A binder for this site on an RcnB family protein from Novosphingobium has to cover exposed aromatic rings, pair with the backbone of largely loop-built surface and accommodate a cluster of acidic side chains. The starting design is a helical minibinder of 81 residues. All structures and outcomes here come from computer prediction, and none has been confirmed by experiment.

Target sequence: MWDRGWRSDRRYDWYGWRSGHRDTFHLGFYYPPYRGYNYSRIGIGFFLGSAFYGSDYWIADPWAYRLPPAYGPYRWVRYYNDALLVDVDDGQVVDVLYGVFW

Starting binder: SPDEAAEIIFNLIQSGDTRGLTAFVKSEFRSSSEEELAEIAVAFLRRLKESGASNEEILEIARQFFNGVGPQVYEELAEIV

Co-folded model of the target and the binder:
Amino acid sequence: MWDRGWRSDRRYDWYGWRSGHRDTFHLGFYYPPYRGYNYSRIGIGFFLGSAFYGSDYWIADPWAYRLPPAYGPYRWVRYYNDALLVDVDDGQVVDVLYGVFW
Amino acid sequence: SPDEAAEIIFNLIQSGDTRGLTAFVKSEFRSSSEEELAEIAVAFLRRLKESGASNEEILEIARQFFNGVGPQVYEELAEIV
Repeated sequence: MWDRGWRSDRRYDWYGWRSGHRDTFHLGFYYPPYRGYNYSRIGIGFFLGSAFYGSDYWIADPWAYRLPPAYGPYRWVRYYNDALLVDVDDGQVVDVLYGVFW
Repeated sequence: SPDEAAEIIFNLIQSGDTRGLTAFVKSEFRSSSEEELAEIAVAFLRRLKESGASNEEILEIARQFFNGVGPQVYEELAEIV
């Protein structure tokens, strides 16, 4: 079960880290899995189709962005300019950071 | 079957059983193939339209529970909203 308490842990200060490391957060253009798909703001508790958390979308090193490690069924994924933490067994989004990337 | 799952989801929405709805959708995501999920979503969205739901209601529910489930889902949305 994921705990969003990491947001109070100074080790995982992605916002502050980004201000001094902007090139690290520049991922460039996002290619959605389906043609014609449009960005939709994803809330915690929402469900996301599995094409959106295939390995091409995984954030391989969350620490590079000062995000906490993911354990068990959870995976940090890129979604447009957002970072999502997804339960890959059922597609439920359990954490979201909006506008992390550019 | 997709029609049976769609009817269960519809009934959970109509009764306001938010926790039961989330639990059922979660179970379907775990157990169903991508193609089955897309079929369930399409069947559900059609039933929701037939019940008289507004376009806004249909789009919001699809965004929350079936976002990115397959191209046939957003194709269906384009036909019914």

Initially, binder helix 2 lies against the target's Phe47, Asp89 and Asp90, and helix 3 reaches its Ser50. Helix 4 and the following loop meet the target stretch from Tyr37 to Gly49, while helix 5 rests on target Tyr34. Each step changes the incumbent, the best design so far, and is judged against it. All substitutions are in the binder.

## Step 1: Arg63Gln and Gly70Ser

With Arg63Gln and Gly70Ser, predicted affinity decreases sharply. In helix 4, Arg63 packs against target Ser40 and Phe46 and hydrogen-bonds to the Arg41 backbone, while Gly70, in a loop, only grazes target Tyr34. The variant has no reliable pose, and either substitution could be responsible.

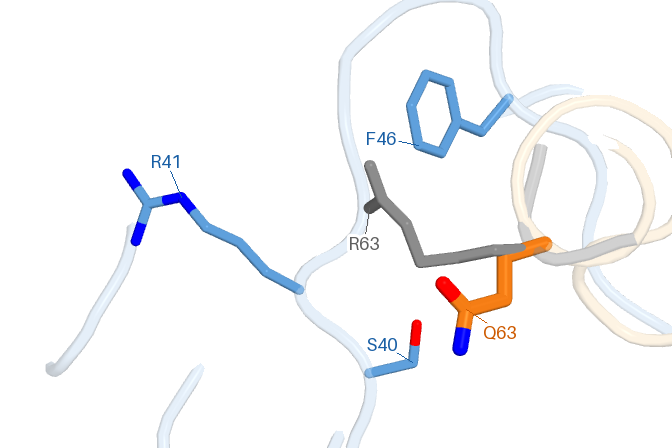
Arg63Gln overlaid on the incumbent's pose near target Ser40, Arg41 and Phe46, with the old side chain gray, the new one orange and target residues blue. Each close-up shows one of several predicted models, with close polar atoms joined by dashes; some don't hold up in repeat predictions, and the text doesn't count them.

## Step 2: Gln64Phe and Tyr74Thr

The pair Gln64Phe and Tyr74Thr ranks far lower. Gln64, in helix 4, lies against target Phe46 and pairs backbone to backbone with Phe47. Tyr74, in helix 5, covers target Tyr34 and Gly36 and hydrogen-bonds to the Arg35 backbone. With both areas altered and no dependable pose, the effects cannot be separated.

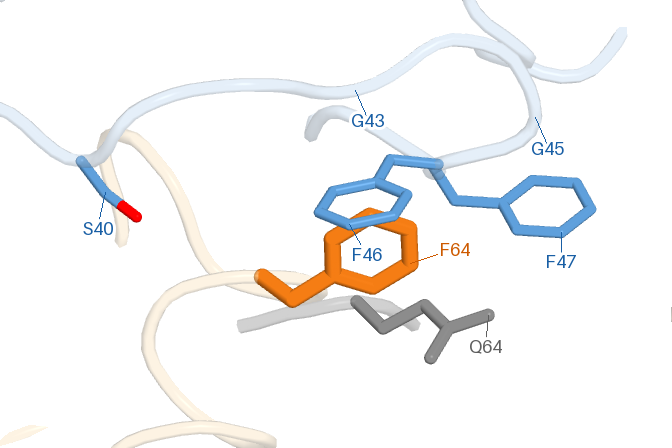
Gln64Phe overlaid on the incumbent's pose near target Gly45, Phe46 and Phe47.

## Step 3: Tyr74Phe

Tyr74Phe is predicted to impair binding severely. Phenylalanine keeps the ring but lacks the hydroxyl that presumably bonds to the backbone of target Arg35. No trustworthy complex emerges, suggesting that this position needs a suitable polar contact and that ring packing is insufficient.

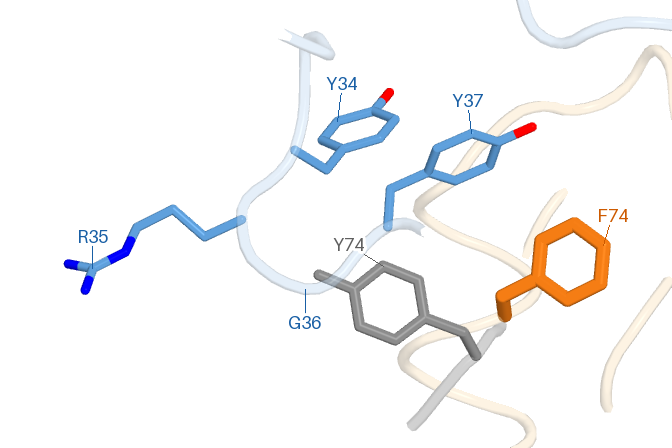
Tyr74Phe overlaid on the incumbent's pose near target Tyr34, Arg35 and Gly36.

## Step 4: Asn67Gly

Predicted affinity is much lower with Asn67Gly. From the loop after helix 4, Asn67 hydrogen-bonds to target Tyr37 and Ser40 and pairs with the Gly49 backbone. Glycine removes the amide and may loosen the loop, which could explain why the binder is no longer placed with confidence.

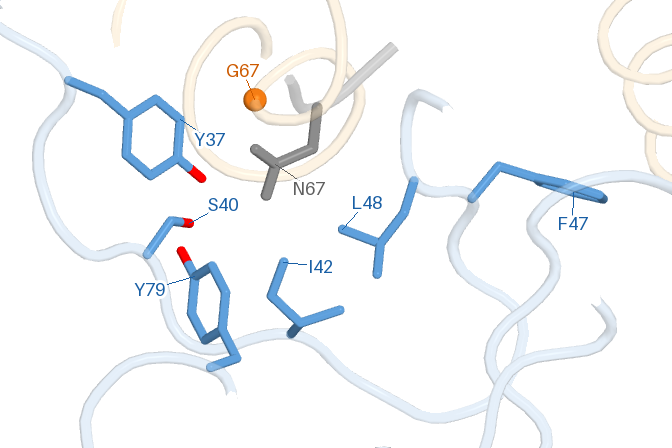
Asn67Gly near target Tyr37, Ser40 and Leu48.

## Step 5: Val25Tyr and Gln64Trp

Val25Tyr with Gln64Trp is expected to be a far weaker binder. Tyr25, in helix 2, still touches target Phe47, and Trp64 keeps the old contacts while adding packing and a hydrogen bond at target Gly45. Binder Phe29 and Glu34 also gain contacts. However, Phe29 leaves target Phe47, Arg30 stops packing against target Asp90, and Arg63 loses its bond to target Arg41. Together, the larger rings appear to displace their neighbors.

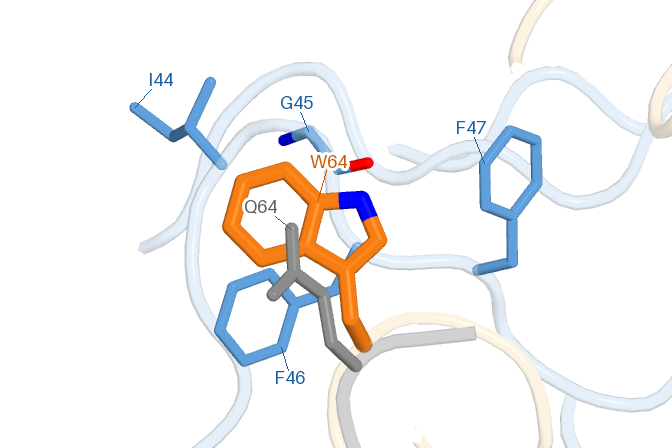
Gln64Trp near target Gly45, Phe46 and Phe47.

## Step 6: Phe65Asp

Phe65Asp brings a large decrease in predicted affinity. Phe65, in helix 4, joins binder Thr22, Val25, Lys26 and Phe29 around target Phe47. The variant yields no credible pose, plausibly because a carboxylate is costly to bury and cannot replace ring-to-ring packing.

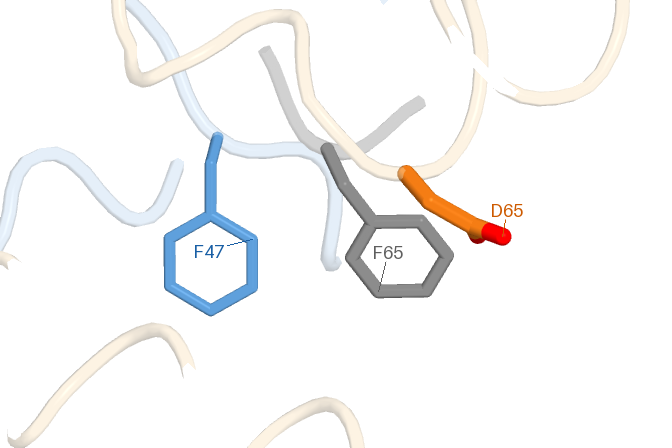
Phe65Asp overlaid on the incumbent's pose beside target Phe47.

## Step 7: Gln64Arg and Asn67Gly

Combining Gln64Arg with Asn67Gly ranks lower. Arg64 preserves the glutamine's contacts, and Gly67 pairs with the backbone of target Phe47 and Gly49. The bonds from position 67 to target Tyr37 and Ser40 disappear, as do binder Arg63's contacts with target Arg41 and Phe46. The decline is smaller than with Asn67Gly alone, so Arg64 may partly compensate.

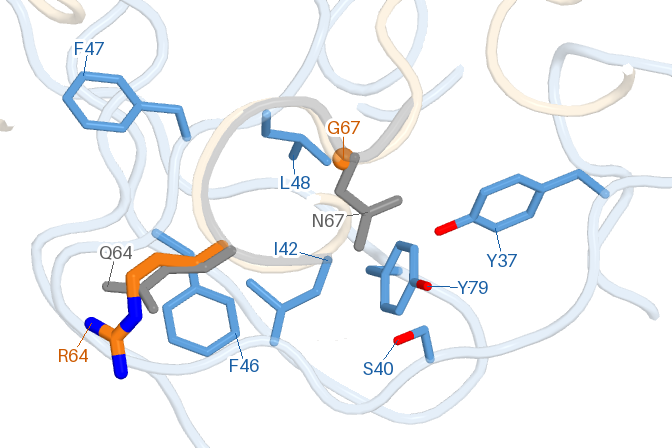
Asn67Gly and Gln64Arg near target Tyr37, Ser40, Phe46 and Phe47.

## Step 8: Glu34Asp

Predicted affinity increases with Glu34Asp, and the variant becomes the incumbent. Both acids hydrogen-bond from helix 3 to target Ser50, so the contacts alone do not explain the gain. The shorter side chain may make the same bond while giving up less freedom of movement.

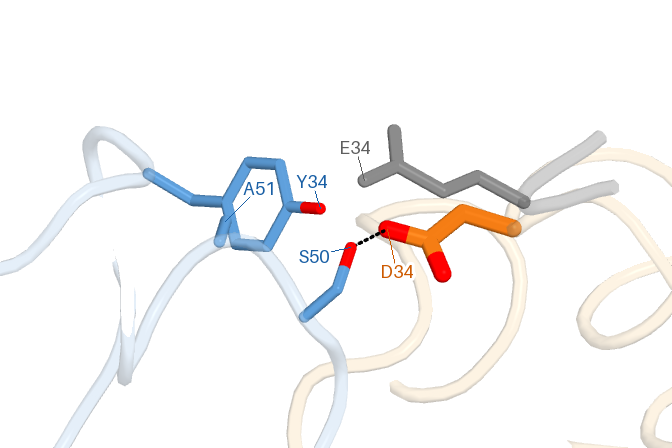
Glu34Asp near target Tyr34, Ser50 and Ala51.

## Step 9: Val25Ala

Val25Ala is predicted to impair binding. Alanine still touches target Phe47, and binder Lys26 gains a salt bridge to target Asp87. Meanwhile, binder Arg30 loses its packing on target Asp90, and Tyr74 its bond to target Arg35. Valine's moderate bulk may seat the binder better than a single methyl group does.

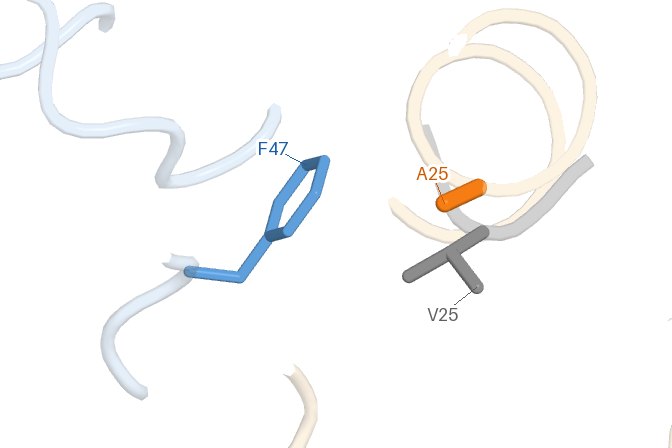
Val25Ala beside target Phe47.

## Step 10: Lys26Gln

The Lys26Gln variant ranks far below the incumbent. Lys26, in helix 2, packs against target Phe47 and Asp90, forms a salt bridge with Asp90 and hydrogen-bonds to Gln92. Glutamine is shorter and neutral, and loss of the ion pair is a likely reason that no reliable pose remains.

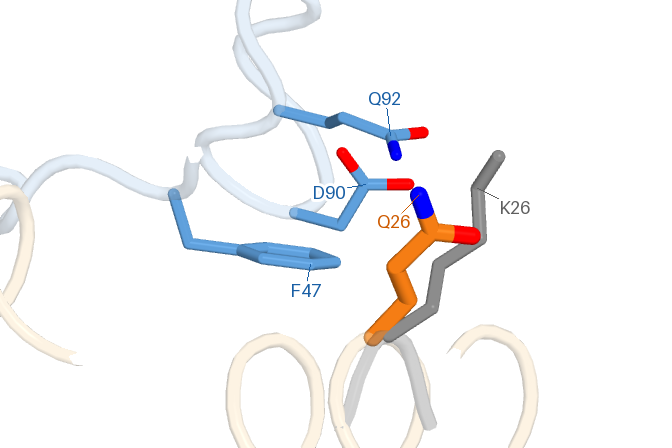
Lys26Gln overlaid on the incumbent's pose near target Phe47, Asp90 and Gln92.

## Step 11: Asp34Ala

With Asp34Ala, predicted affinity is far lower. Alanine cannot make the side-chain hydrogen bond to target Ser50 available to both aspartate and glutamate. The binder's placement becomes uncertain, suggesting that this bond helps anchor helix 3.

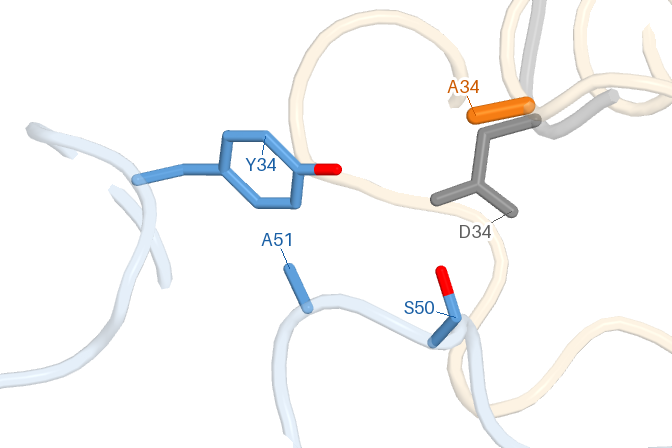
Asp34Ala overlaid on the incumbent's pose near target Tyr34, Ser50 and Ala51.

## Step 12: Tyr74Arg

Tyr74Arg is expected to give a much weaker binder. In this incumbent, Tyr74 bonds to the backbone of target Arg35 and packs against Tyr37. The variant has no dependable pose. Arginine is polar, but its length, or its positive charge near target Arg35, may be unsuitable.

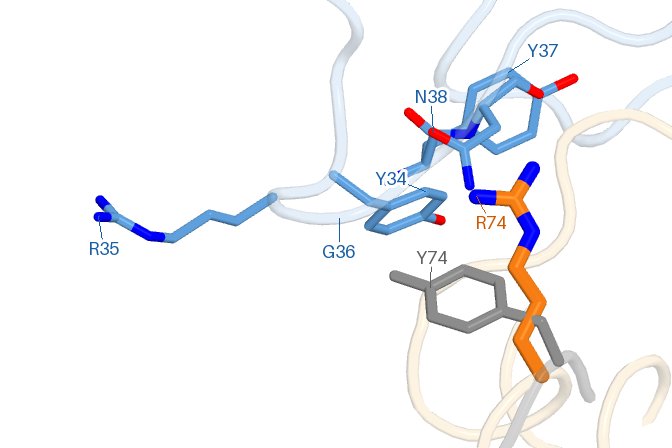
Tyr74Arg overlaid on the incumbent's pose near target Tyr34, Arg35 and Tyr37.

## Step 13: Gly68Asp

Predicted affinity decreases steeply with Gly68Asp. Gly68 sits in the binder loop, lightly brushing target Tyr34, Tyr37, Gly49 and Phe52. No convincing complex is obtained, perhaps because this enclosed, aromatic space has no room for a charged side chain.

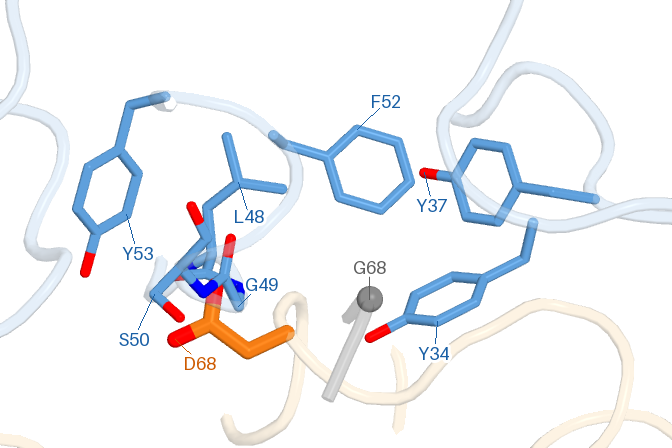
Gly68Asp overlaid on the incumbent's pose among target Tyr34, Tyr37, Gly49 and Phe52.

## Step 14: Tyr74Asp

Tyr74Asp is predicted to improve binding and is carried forward. The bond to target Arg35 and the packing on Tyr37 give way to a hydrogen bond with target Tyr34. A ring is therefore dispensable here. A well-placed oxygen may be what counts, since tyrosine and aspartate offer one while phenylalanine and arginine do not. Threonine also has one, but was tried only alongside Gln64Phe.

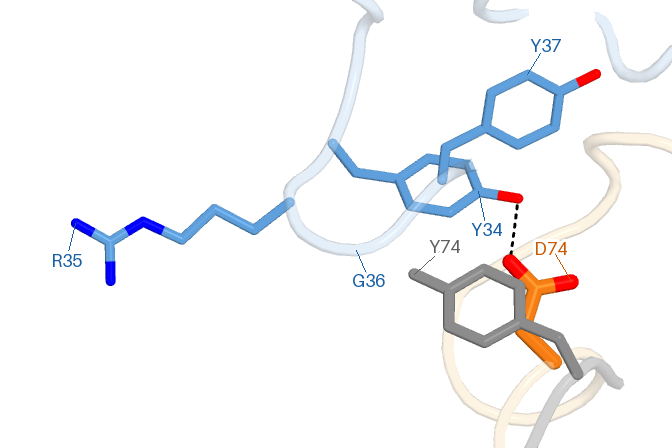
Tyr74Asp near target Tyr34, Arg35 and Tyr37.

## Step 15: Asn67Phe

Asn67Phe ranks much lower. The ring packs against target Tyr37, Ser40, Ile42, Leu48 and Tyr79, and the backbone now pairs with Phe47 as well as Gly49. Yet the asparagine's hydrogen bond to target Tyr37 is gone. As with glycine, losing the amide seems costly, and broader packing does not make up for it.

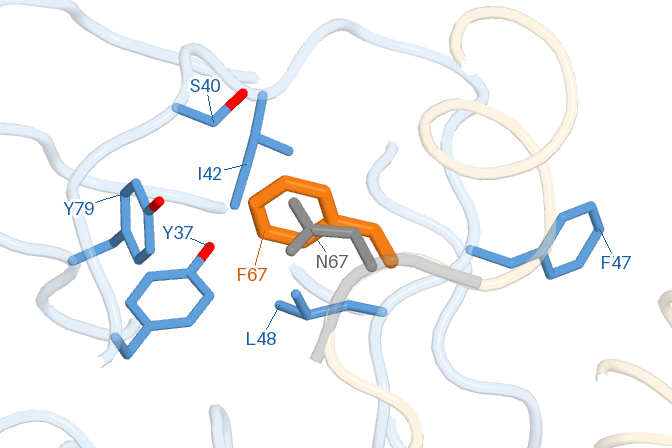
Asn67Phe among target Tyr37, Ser40, Ile42, Leu48 and Tyr79.

## Step 16: Phe29Lys and Arg30Glu

Together, Phe29Lys and Arg30Glu are predicted to impair binding greatly. In helix 2, Phe29 packs against target Phe47 and Asp90, while Arg30 lies against target Asp89 and forms a salt bridge with Asp90. Losing the ring and facing an acid toward acids could each be harmful, but the variant has no reliable pose and neither substitution is tested alone.

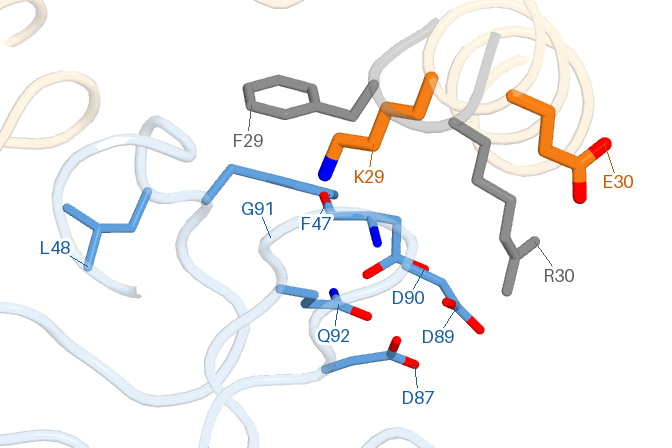
Phe29Lys and Arg30Glu overlaid on the incumbent's pose near target Phe47, Asp87, Asp89 and Asp90.

## Step 17: Gln64Glu

Gln64Glu causes a steep decrease in predicted affinity. Glutamate nearly matches the glutamine that rests on target Phe46, yet no trustworthy pose results. Negative charge, rather than size, is the probable difficulty beside this ring and the neighboring target backbone.

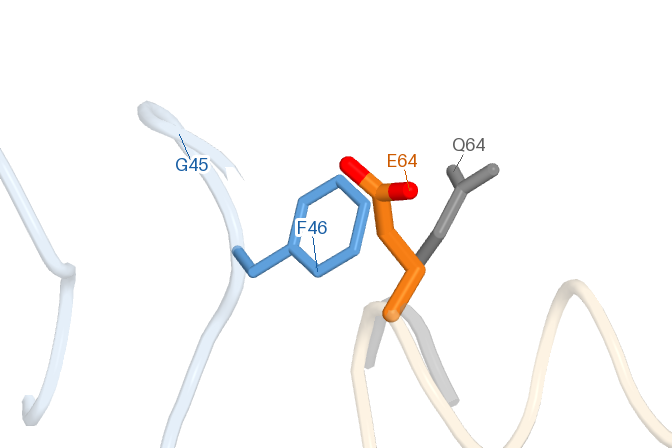
Gln64Glu overlaid on the incumbent's pose near target Gly45 and Phe46.

## Step 18: Phe29Tyr and Arg63Asn

Predicted affinity is higher with Phe29Tyr and Arg63Asn, and both enter the incumbent. Tyr29 keeps the packing on target Phe47 and Asp90. Asn63 retains the contacts with target Phe46 and the Arg41 backbone but no longer touches Ser40. Elsewhere, binder Asn67 gains packing on target Leu48, and Asp74 on target Tyr34. The fit may be closer, although neither substitution can be credited alone.

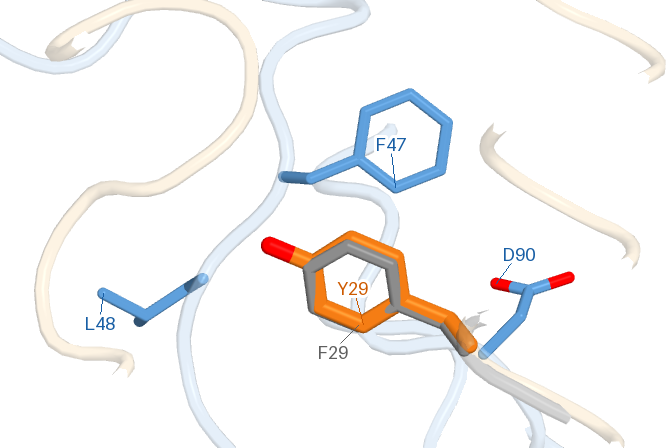
Phe29Tyr near target Phe47, Leu48 and Asp90.

## Step 19: Lys26Gln

Applied to the updated incumbent, Lys26Gln is again expected to make a far weaker binder. The lysine still engages target Phe47, Asp90 and Gln92, and the variant once more lacks a reliable pose. The substitutions accepted since step 10 do not appear to relieve the need for this side chain.

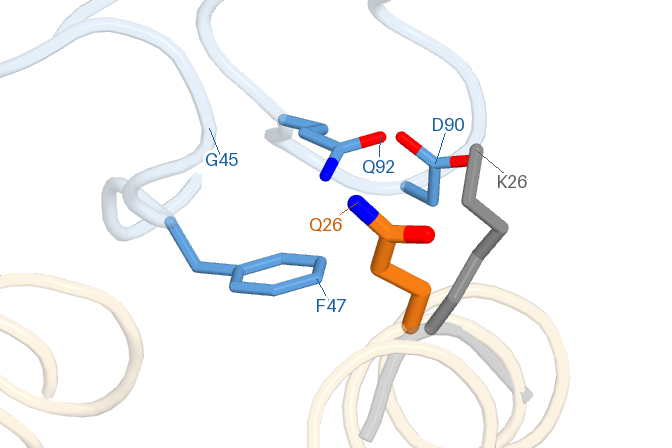
Lys26Gln overlaid on the incumbent's pose near target Gly45, Phe47, Asp90 and Gln92.

## The final design

The best design comes from step 18 and carries Phe29Tyr, Glu34Asp, Arg63Asn and Tyr74Asp. Its predicted affinity is far higher than that of the start, and its interface is modelled with confidence.

Final binder: SPDEAAEIIFNLIQSGDTRGLTAFVKSEYRSSSDEELAEIAVAFLRRLKESGASNEEILEIANQFFNGVGPQVDEELAEIV

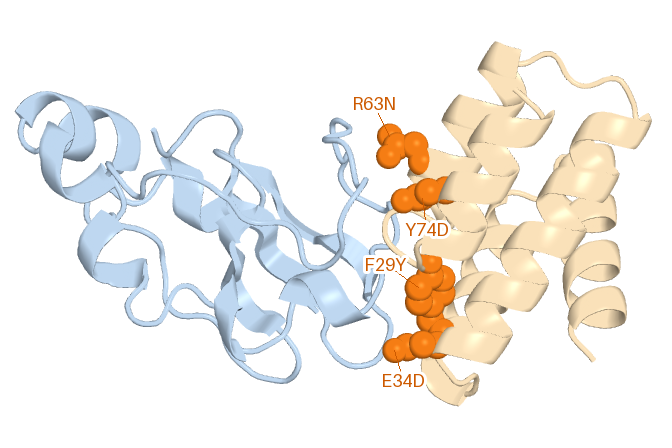
The final complex, with the target pale blue, the binder pale orange and side chains that differ from the start shown as orange spheres.

The predictions favor a largely nonpolar cradle for target Phe47, with binder Thr22, valine at 25 and aromatic rings at 29 and 65. Beside it, they favor positive charge toward the acidic patch, where binder Lys26 and Arg30 pair with target Asp90 and Arg30 also reaches Asp87. The evidence is most direct for the lysine.

Elsewhere, the preferred side chains are compact and polar: binder Asp34 for target Ser50, Asn67 for target Tyr37 and Asp74 for target Tyr34. Binder Gln64 suits target Phe46, and Asn63 can maintain the bond to the target's Arg41 backbone. Glycine remains the safer choice at binder position 68.

The predictions argue against acids at binder positions 64, 65 and 68, against trimming 25 or 34 to alanine, and against phenylalanine or arginine at 74. They also disfavor enlarging 25 and 64 together, or trading the amide at 67 for glycine or phenylalanine, even when the change creates new contacts.